Designing a minibinder against YncA

A loop arginine, with its long arm and positively charged tip, is the most distinctive residue at this site on YncA, an N-acyltransferase from Corynebacterium. Aromatic residues and an aspartate lie nearby. Every structure and verdict here came from computation, and no affinity was measured.

Target sequence, possibly one domain of the protein: MHIRQALESDAAAIARIFNHAIETGIASWLPEPVSVSNRLNWIRTHAAFVAEEDGVVLGFAGFGPWKTSPAYRFTVEDSVYIGPEAAGKGVGFALMSTLIDVARSDGYRRMVASIEAGNEASIALHRKCGFEPIGIMPGVGEKWGRELDLSVWMKRLTDL

Starting binder, 75 residues: MSEREKLERLSELGFERFGSNMVFERAFFRLLRAFAEGKITAEEFLEAVRKIANASDEEMEAFIRRLREVLEEAQ

Here is the predicted structure of the unmutated complex.
């Protein structure tokens, strides 16, 4: 398994993984699946990476701007999604390690993660990567008629 | 304006122009770092910035003028 920059030709595989998460859980708060074109645009506008093994995309991750004011120009936000067949292979840690290294090398200072508060796997992954909890924003989201809580995590990229 | 203050101002302008697209923002940030490290000249920096986003219109030239004004400010 190796991590590489996402290519536009990965858009279909990325959409398949993303849509599985949308349809089966709360890792994404989107109510409906997205098009391949949506993920192509995502690749074109984010620092995007895939985990690949034997020509198969196992997961994807990327970072983009946290907020649009230039006051936040050194802070990025991550997202990471692992395909259901790739569980237990260390794919999430490998993807996140790459995002952290790339963001640090590019001169970003903080990485923020916005995680549904009951998403124990994502929380454990981010904690393992050295993210620290900032707080919980209760009831700010909704999916399938349920209120969802947002757990905010942050990693210092330039702490030495 | 000190050199550090000029670099910070250029960074802010870059984010205002490109910050909604991390691919473009990273490209700008890399060029600014190369300039700050002395690897490219101010004119080489401005020429490379013109190629970001394939935008060759009045907005891009106004942006380049703003960058040039910062680069040419005394101190």
């Amino acid at each position: 398994m190796h991590i590489r920059q996402a290519l536009e030709s990965d858009a279909a595989a990325i959409a398949r993984i993303f849509n599985h998460a949308i349809e089966t859980g709360i890792a994404s708060w989107l109510p409906e699946p997205v098009s391949v074109s949506n993920r192509l645009n995502w690749i074109r506008t984010h620092a995007a990476f895939v985990a690949e093994e034997d020509g198969v995309v196992l997961g994807f991750a990327g970072f983009g701007p946290w907020k649009t004011s230039p006051a936040y120009r050194f802070t990025v936000e991550d997202s990471v999604y692992i395909g259901p067949e790739a569980a237990g292979k260390g794919v999430g840690f490998a993807l996140m390690s790459t995002l952290i290294d790339v963001a640090r090398s590019d001169g970003y200072r903080r990485m923020v993660a916005s995680i549904e508060a009951g998403n124990e796997a994502s929380i454990a992954l981010h904690r393992k990567c050295g993210f620290e909890p900032i707080g919980i924003m209760p009831g700010v989201g909704e999916k399938w008629g349920r209120e969802l809580d947002l757990s905010v995590w942050m990693k210092r990229l330039t702490d030495l | 304006m000190s050199e550090r203050e000029k670099l910070e101002r250029l960074s802010e302008l870059g984010f205002e122009r490109f910050g909604s697209n991390m691919v473009f923002e990273r490209a700008f940030f890399r060029l600014l770092r190369a300039f700050a490290e002395g690897k490219i000249t101010a004119e080489e920096f401005l020429e490379a910035v013109r190629k970001i986003a394939n935008a060759s219109d009045e907005e891009m030239e106004a942006f380049i003028r703003r960058l040039r004004e910062v680069l040419e400010e005394a101190q």

The binder's first helix lay against the target loop carrying that arginine, Arg73, while its second ran from the target's Thr45 towards Asp106 and Tyr108. Each step mutated the best binder so far, called the reference, which was initially the starting design.

Step 1 changed serine 2 to threonine, arginine 33 to lysine and alanine 48 to arginine. Only Arg33 had steady contacts, hydrogen bonding to the target backbone at Ser105 and Asp106. The variant ranked far lower. It had no reliable pose, so no single mutation could be blamed.

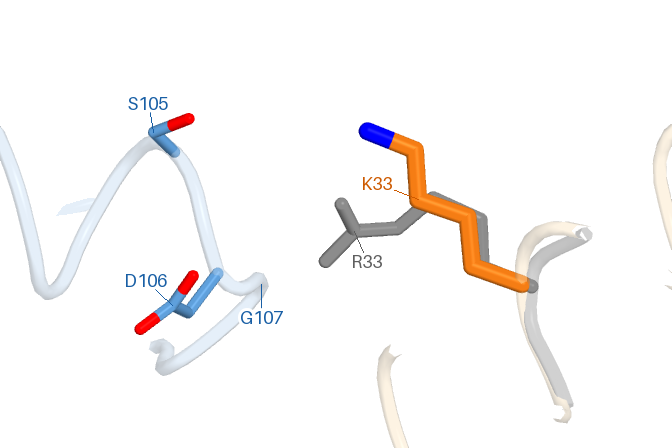
Arginine 33 to lysine, overlaid on the reference pose near target Ser105 and Asp106, with the old side chain gray, the new one orange and target residues blue. Here and below, any dashes link polar atoms that lie close in one sampled model; only those that persist from model to model count as bonds in the text.

Step 2 shortened glutamate 8 to aspartate in the first helix, where it had grazed the target's Arg73. The modelled interaction got stronger, and this became the reference. Asp8 also only brushed Arg73, and the binder's Arg33 lost its hydrogen bond to Asp106, so the contacts did not explain the gain.

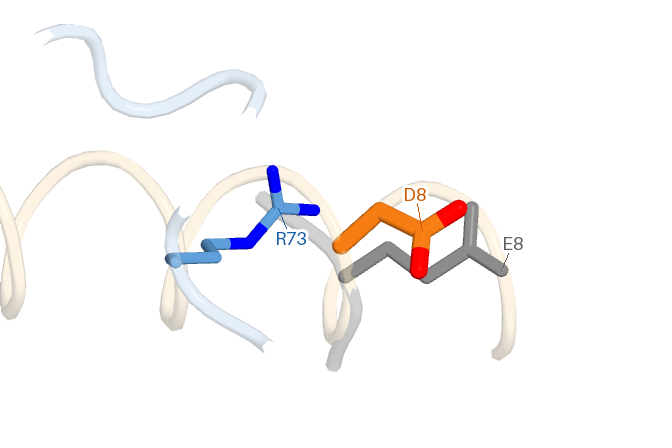
Glutamate 8 to aspartate beside target Arg73.

Step 3 combined asparagine 21 to tyrosine, methionine 22 to phenylalanine and arginine 26 to asparagine. On the target, Asn21 had touched Arg44 and Thr45. Met22 had made a backbone hydrogen bond with Thr45 and nestled among His46, Phe63, Gly64, Pro65, Val76 and Tyr108. Arg26 had lain against Ala47, Phe63 and Tyr108 and formed a salt bridge with Asp106. The combination was predicted to diminish binding sharply. No trustworthy pose emerged, perhaps because so much of the central interface changed together.

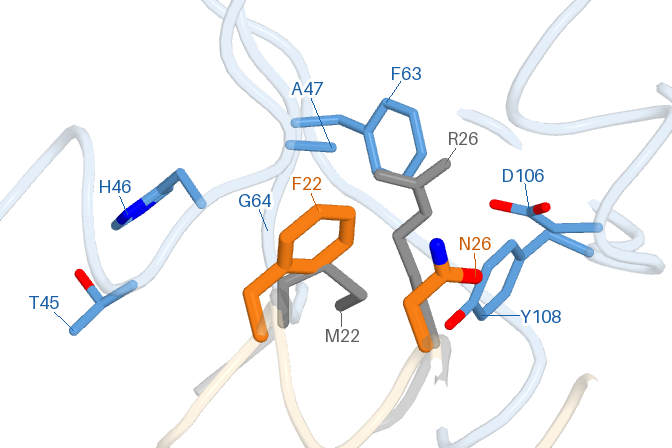
Methionine 22 to phenylalanine and arginine 26 to asparagine, overlaid on the reference pose near target Phe63, Asp106 and Tyr108.

Step 4 took phenylalanine 15 to threonine. This first-helix ring had covered the target's Pro65, Thr68, Ser69, Pro70 and Arg73. The design ranked much lower. Its placement became uncertain, probably because a small, polar side chain could not cover the loop as a broad ring had.

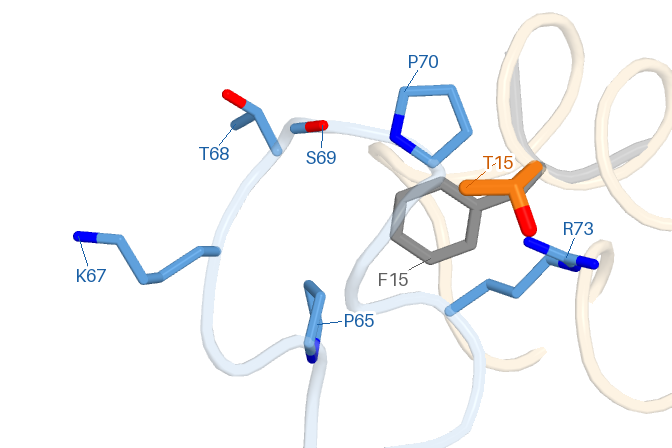
Phenylalanine 15 to threonine, overlaid on the reference pose near target Thr68, Pro70 and Arg73.

Step 5 changed serine 20 to tyrosine, glutamate 25 to lysine and arginine 33 to tryptophan. Ser20 and Glu25 had skimmed the target's Thr45 and Tyr108 respectively, and Arg33 had hydrogen bonded to its Ser105 backbone. The modelled interaction got far weaker. Without a dependable pose, the effects of added bulk and altered charge could not be separated.

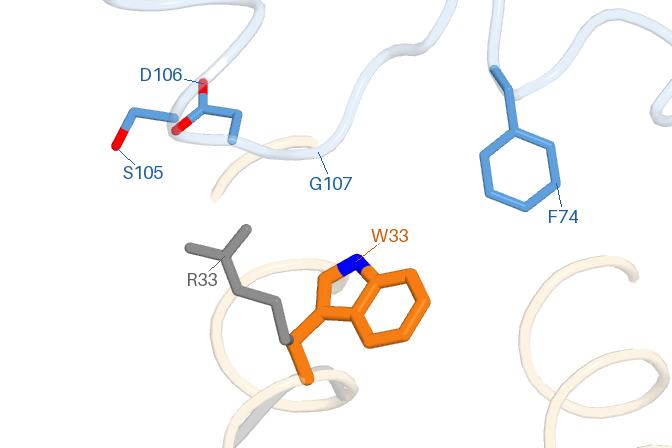
Arginine 33 to tryptophan, overlaid on the reference pose near target Phe74 and Ser105.

Step 6 mutated glutamate 25 to histidine, at the second-helix position that just reached the target's Tyr108. This was predicted to boost binding greatly and was carried forward. His25 both hydrogen bonded to Tyr108 and rested against it. A polar ring likely suited tyrosine, which offers a hydroxyl group as well as an aromatic face.

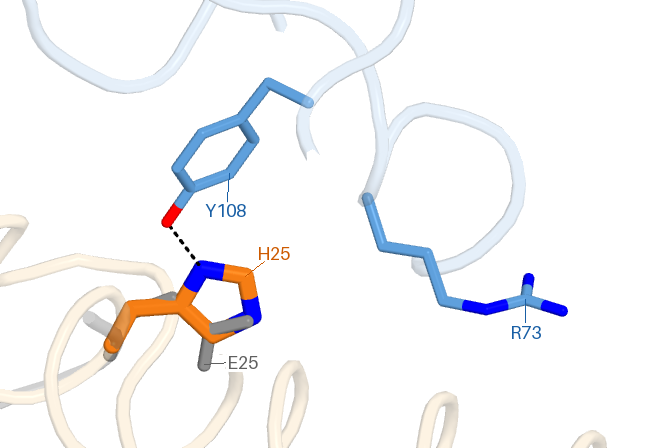
Glutamate 25 to histidine beside target Arg73 and Tyr108.

Step 7 changed phenylalanine 29 to methionine, leucine 32 to tyrosine and arginine 33 to lysine, all in the second helix. Phe29 had touched the target's Arg73, Phe74 and Tyr108, Leu32 had no lasting contact, and Arg33 had bonded to the Ser105 backbone. The variant ranked higher and became the reference. Met29 retained Phe74 and Tyr108, Lys33 kept the hydrogen bond, and Tyr32 newly reached Phe74. That aromatic pairing may have helped, although the three mutations shared the credit.

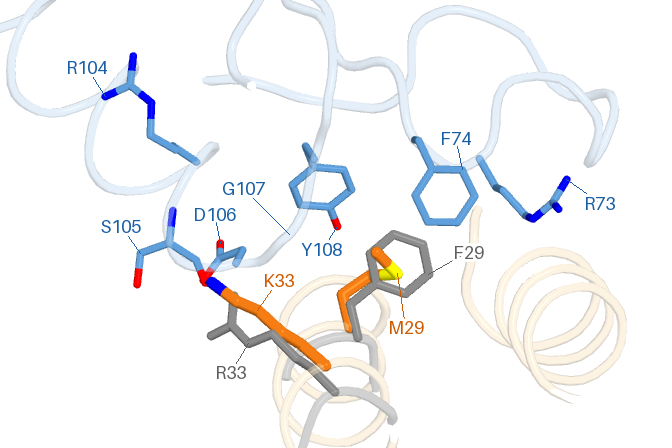
Phenylalanine 29 to methionine and arginine 33 to lysine near target Phe74, Ser105 and Tyr108.

Step 8 brought together glutamate 16 to aspartate, methionine 22 to phenylalanine and histidine 25 to asparagine. Glu16 had leaned on the target's Pro70, Met22 had filled the patch around Phe63, and His25 had engaged Tyr108. The modelled interaction weakened greatly. Asp16 hardly reached Pro70, Phe22 lacked the backbone bond to Thr45, and Asn25 kept the hydrogen bond to Tyr108 without the packing. The binder's Asn21 also let go of Arg44 and Thr45, so several losses probably added up.

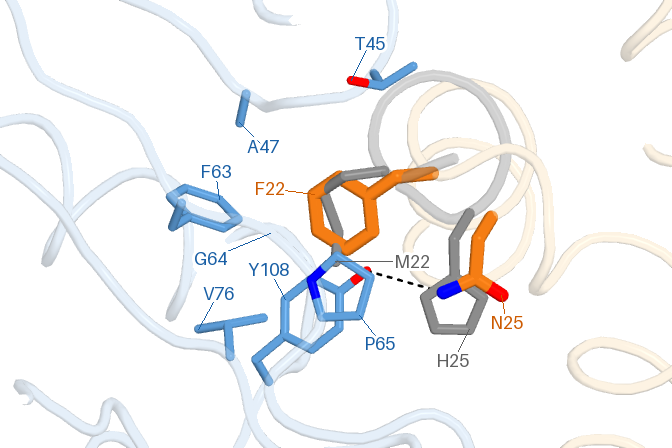
Methionine 22 to phenylalanine and histidine 25 to asparagine near target Thr45, Phe63 and Tyr108.

Step 9 changed phenylalanine 15 to asparagine, arginine 30 to phenylalanine and tyrosine 32 to methionine. These had supplied, respectively, cover for the target's Pro70 loop, a salt bridge to Asp106 and contact with Phe74. The result ranked far below the reference. Asn15 no longer reached Thr68 or Ser69, Phe30 traded the salt bridge for a backbone hydrogen bond, and Met32 left Phe74. The shrunken loop coverage echoed step 4, but any of these changes could have contributed.

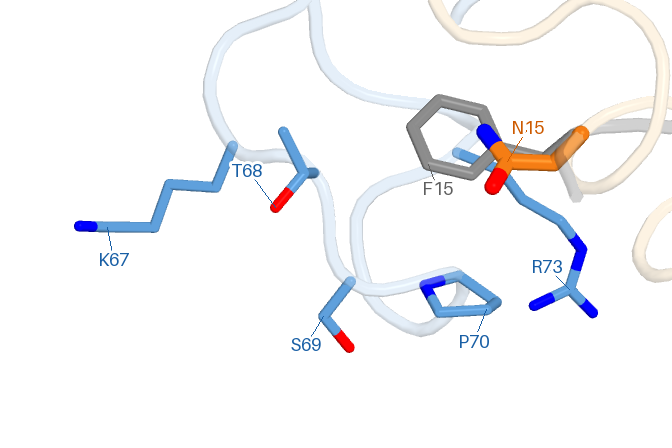
Phenylalanine 15 to asparagine near target Thr68, Ser69, Pro70 and Arg73.

Step 10 changed glutamate 3 to phenylalanine, leucine 31 to alanine and alanine 53 to threonine. None had been in steady contact with the target. Together they were predicted to boost binding, and all were kept. The replacements also stayed clear of the target, while the binder's Glu12 lost its salt bridge to Arg73. Nothing in the contacts accounted for the improvement.

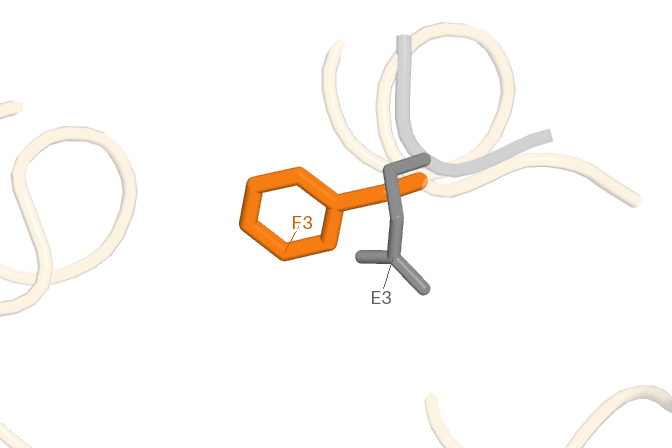
Glutamate 3 to phenylalanine, with no target residue close enough to draw.

Step 11 combined glutamate 12 to aspartate, arginine 26 to tyrosine and methionine 29 to isoleucine. On the target, Glu12 had touched Pro70 and Arg73, Arg26 had paired with Asp106, and Met29 had lain against Phe74, Gly107 and Tyr108. This variant ranked much lower. It could not be placed with confidence, and removing the charge at position 26 was one plausible cause.

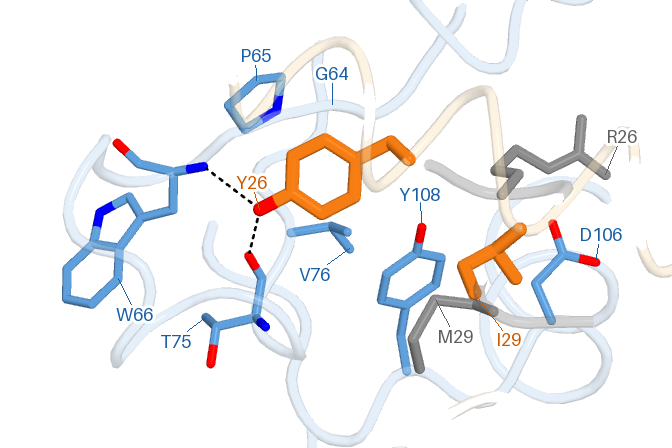
Arginine 26 to tyrosine and methionine 29 to isoleucine, overlaid on the reference pose near target Val76, Asp106 and Tyr108.

Step 12 made just one mutation, methionine 22 to phenylalanine, at the residue linking the target's Thr45 backbone with its Phe63 patch. The modelled interaction got weaker. Phe22 touched the same patch but lost the backbone hydrogen bond, and the binder's Asn21 and Val23 both came away from Thr45. The rigid ring probably displaced this stretch of the binder, whereas flexible methionine let it sit close.

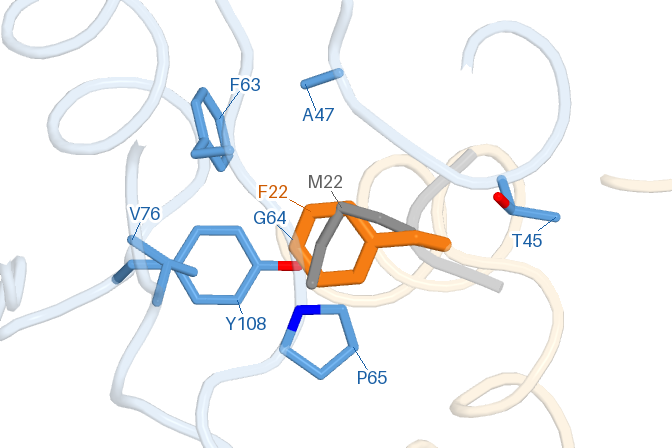
Methionine 22 to phenylalanine near target Thr45, Phe63 and Val76.

Step 13 changed tyrosine 32 to phenylalanine, removing the hydroxyl from the ring that met the target's Phe74. The ranking was essentially unchanged, and the reference kept Tyr32. Phe32 made the same contact, suggesting that the hydroxyl was dispensable.

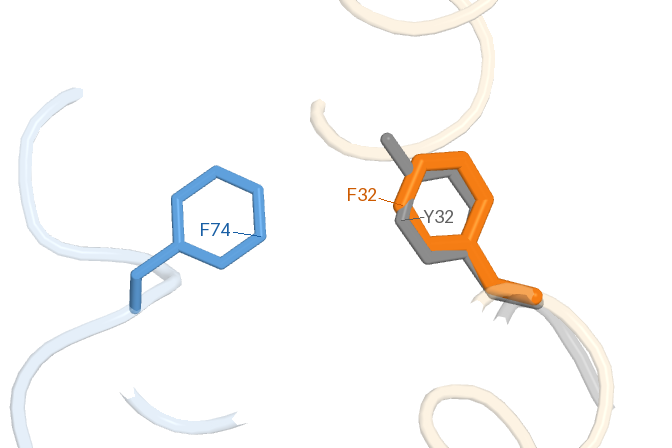
Tyrosine 32 to phenylalanine beside target Phe74.

Step 14 took asparagine 21 to tyrosine in the loop between the first two helices, where it had rested on the target's Thr45. Predicted binding diminished sharply. No convincing pose remained. The large ring may have crowded the target, or the loop may have needed asparagine, which often supports tight turns.

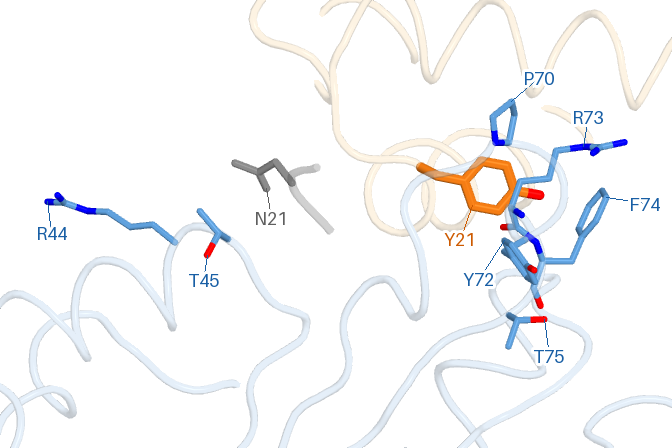
Asparagine 21 to tyrosine, overlaid on the reference pose near target Arg44, Thr45 and Arg73.

Step 15 changed arginine 26 to lysine, tyrosine 32 to methionine and lysine 33 to threonine. Their target partners had included Phe63 and Asp106, Phe74, and Ser105, respectively. The design ranked far lower. Lys26 gained a backbone hydrogen bond with Tyr108 but lost Phe63 and the salt bridge, Met32 missed Phe74, and Thr33 lost the Ser105 bond. Positive charge alone apparently could not reproduce arginine's contacts, though its share of the decline was unclear.

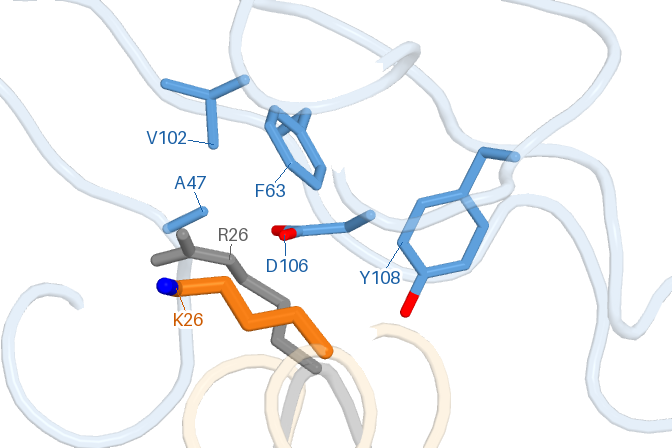
Arginine 26 to lysine near target Phe63, Asp106 and Tyr108.

Step 16 mutated glutamate 12 to methionine, where the first helix touched the target's Pro70 and Arg73. The modelled interaction held steady, and the reference stood. Met12 kept both contacts, suggesting that they did not depend on a negative charge.

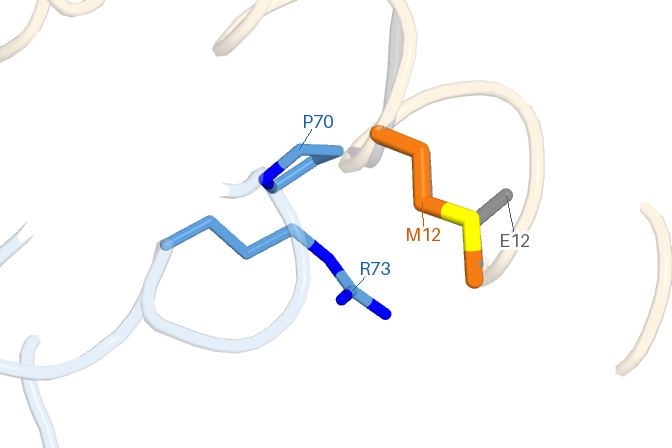
Glutamate 12 to methionine beside target Pro70 and Arg73.

Step 17 combined glycine 19 to valine, methionine 22 to glutamate and arginine 30 to lysine. Loop residue Gly19 had grazed the target's Pro65, Met22 had occupied the Phe63 patch, and Arg30 had paired with Asp106. These were predicted to diminish binding greatly. The pose was unreliable. Burying a charge on a largely nonpolar patch is costly, but stiffening the loop or altering the salt bridge could also have mattered.

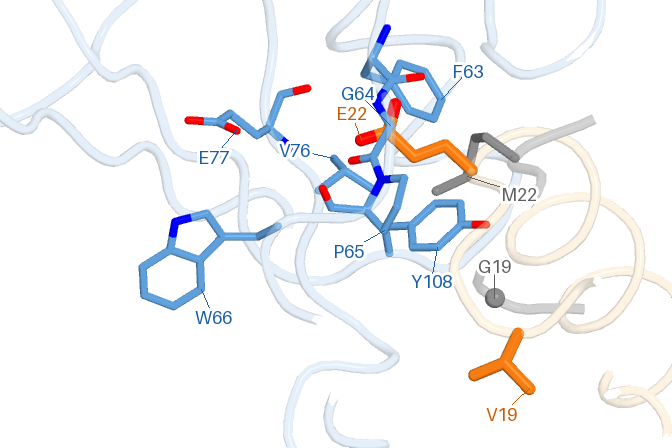
Methionine 22 to glutamate and glycine 19 to valine, overlaid on the reference pose near target Phe63, Pro65 and Val76.

Step 18 changed glutamate 12 to lysine, reversing the charge that lay against the target's Pro70 and Arg73. It ranked about level with the reference, which was retained. Lys12 kept both contacts despite bringing a positive charge near Arg73. The binder's Asp8 gained a salt bridge to that arginine, possibly offsetting the repulsion.

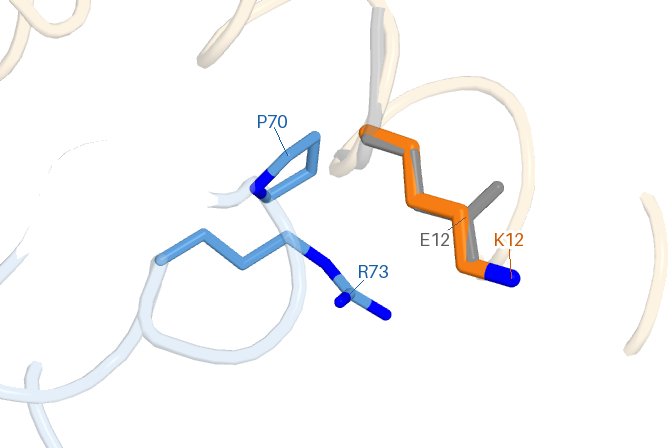
Glutamate 12 to lysine beside target Pro70 and Arg73.

Step 19 changed serine 11 to tyrosine, glutamate 12 to arginine and arginine 26 to asparagine. Ser11 had hydrogen bonded to the target's Arg73, Glu12 had lain beside it, and Arg26 had spanned Phe63, Asp106 and Tyr108. The modelled interaction became much weaker. There was no credible pose. Since position 12 had tolerated a positive charge, the other two mutations were likelier causes.

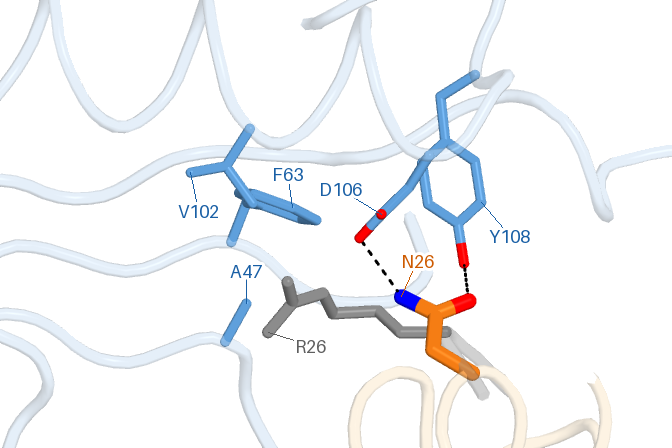
Arginine 26 to asparagine near target Phe63, Asp106 and Tyr108.

The best design was therefore the one from step 10, which also carried the mutations of steps 2, 6 and 7. It ranked far higher than the start and had a confidently predicted interface.

Final binder: MSFREKLDRLSELGFERFGSNMVFHRAFMRAYKAFAEGKITAEEFLEAVRKITNASDEEMEAFIRRLREVLEEAQ

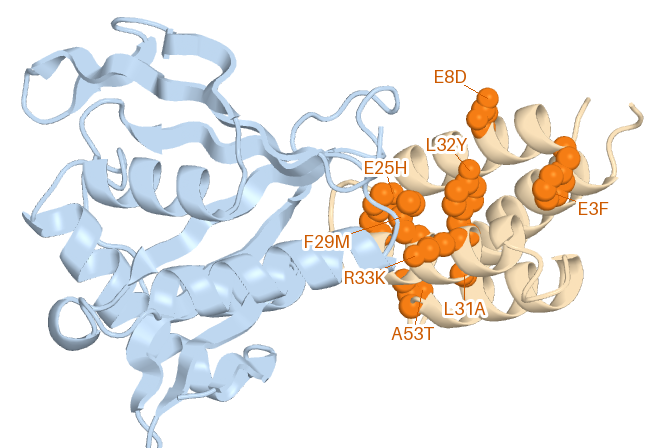
The final complex, with the target pale blue, the binder pale orange and side chains that differ from the start as orange spheres.

For this target, the predictions favored a binder with a broad aromatic ring at position 15 over the target's Pro70 loop, a compact asparagine at 21, and a flexible, nonpolar methionine at 22 on the Phe63 patch. Histidine at 25, facing the target's Tyr108, gave the clearest single gain. Every variant lacking arginine at 26 ranked far lower, although each carried other mutations.

With less direct evidence, the predictions also favored binder Ser11 against the target's Arg73, Met29 and an aromatic ring at 32 against Phe74, Arg30 opposite Asp106, and a long hydrogen-bond donor at 33 for the Ser105 backbone. Position 12 accepted long side chains of either charge or none. The changes to avoid were small polar residues at 15, bulky rings at 21 or 22, and probably anything that broke the salt bridges to the target's Asp106.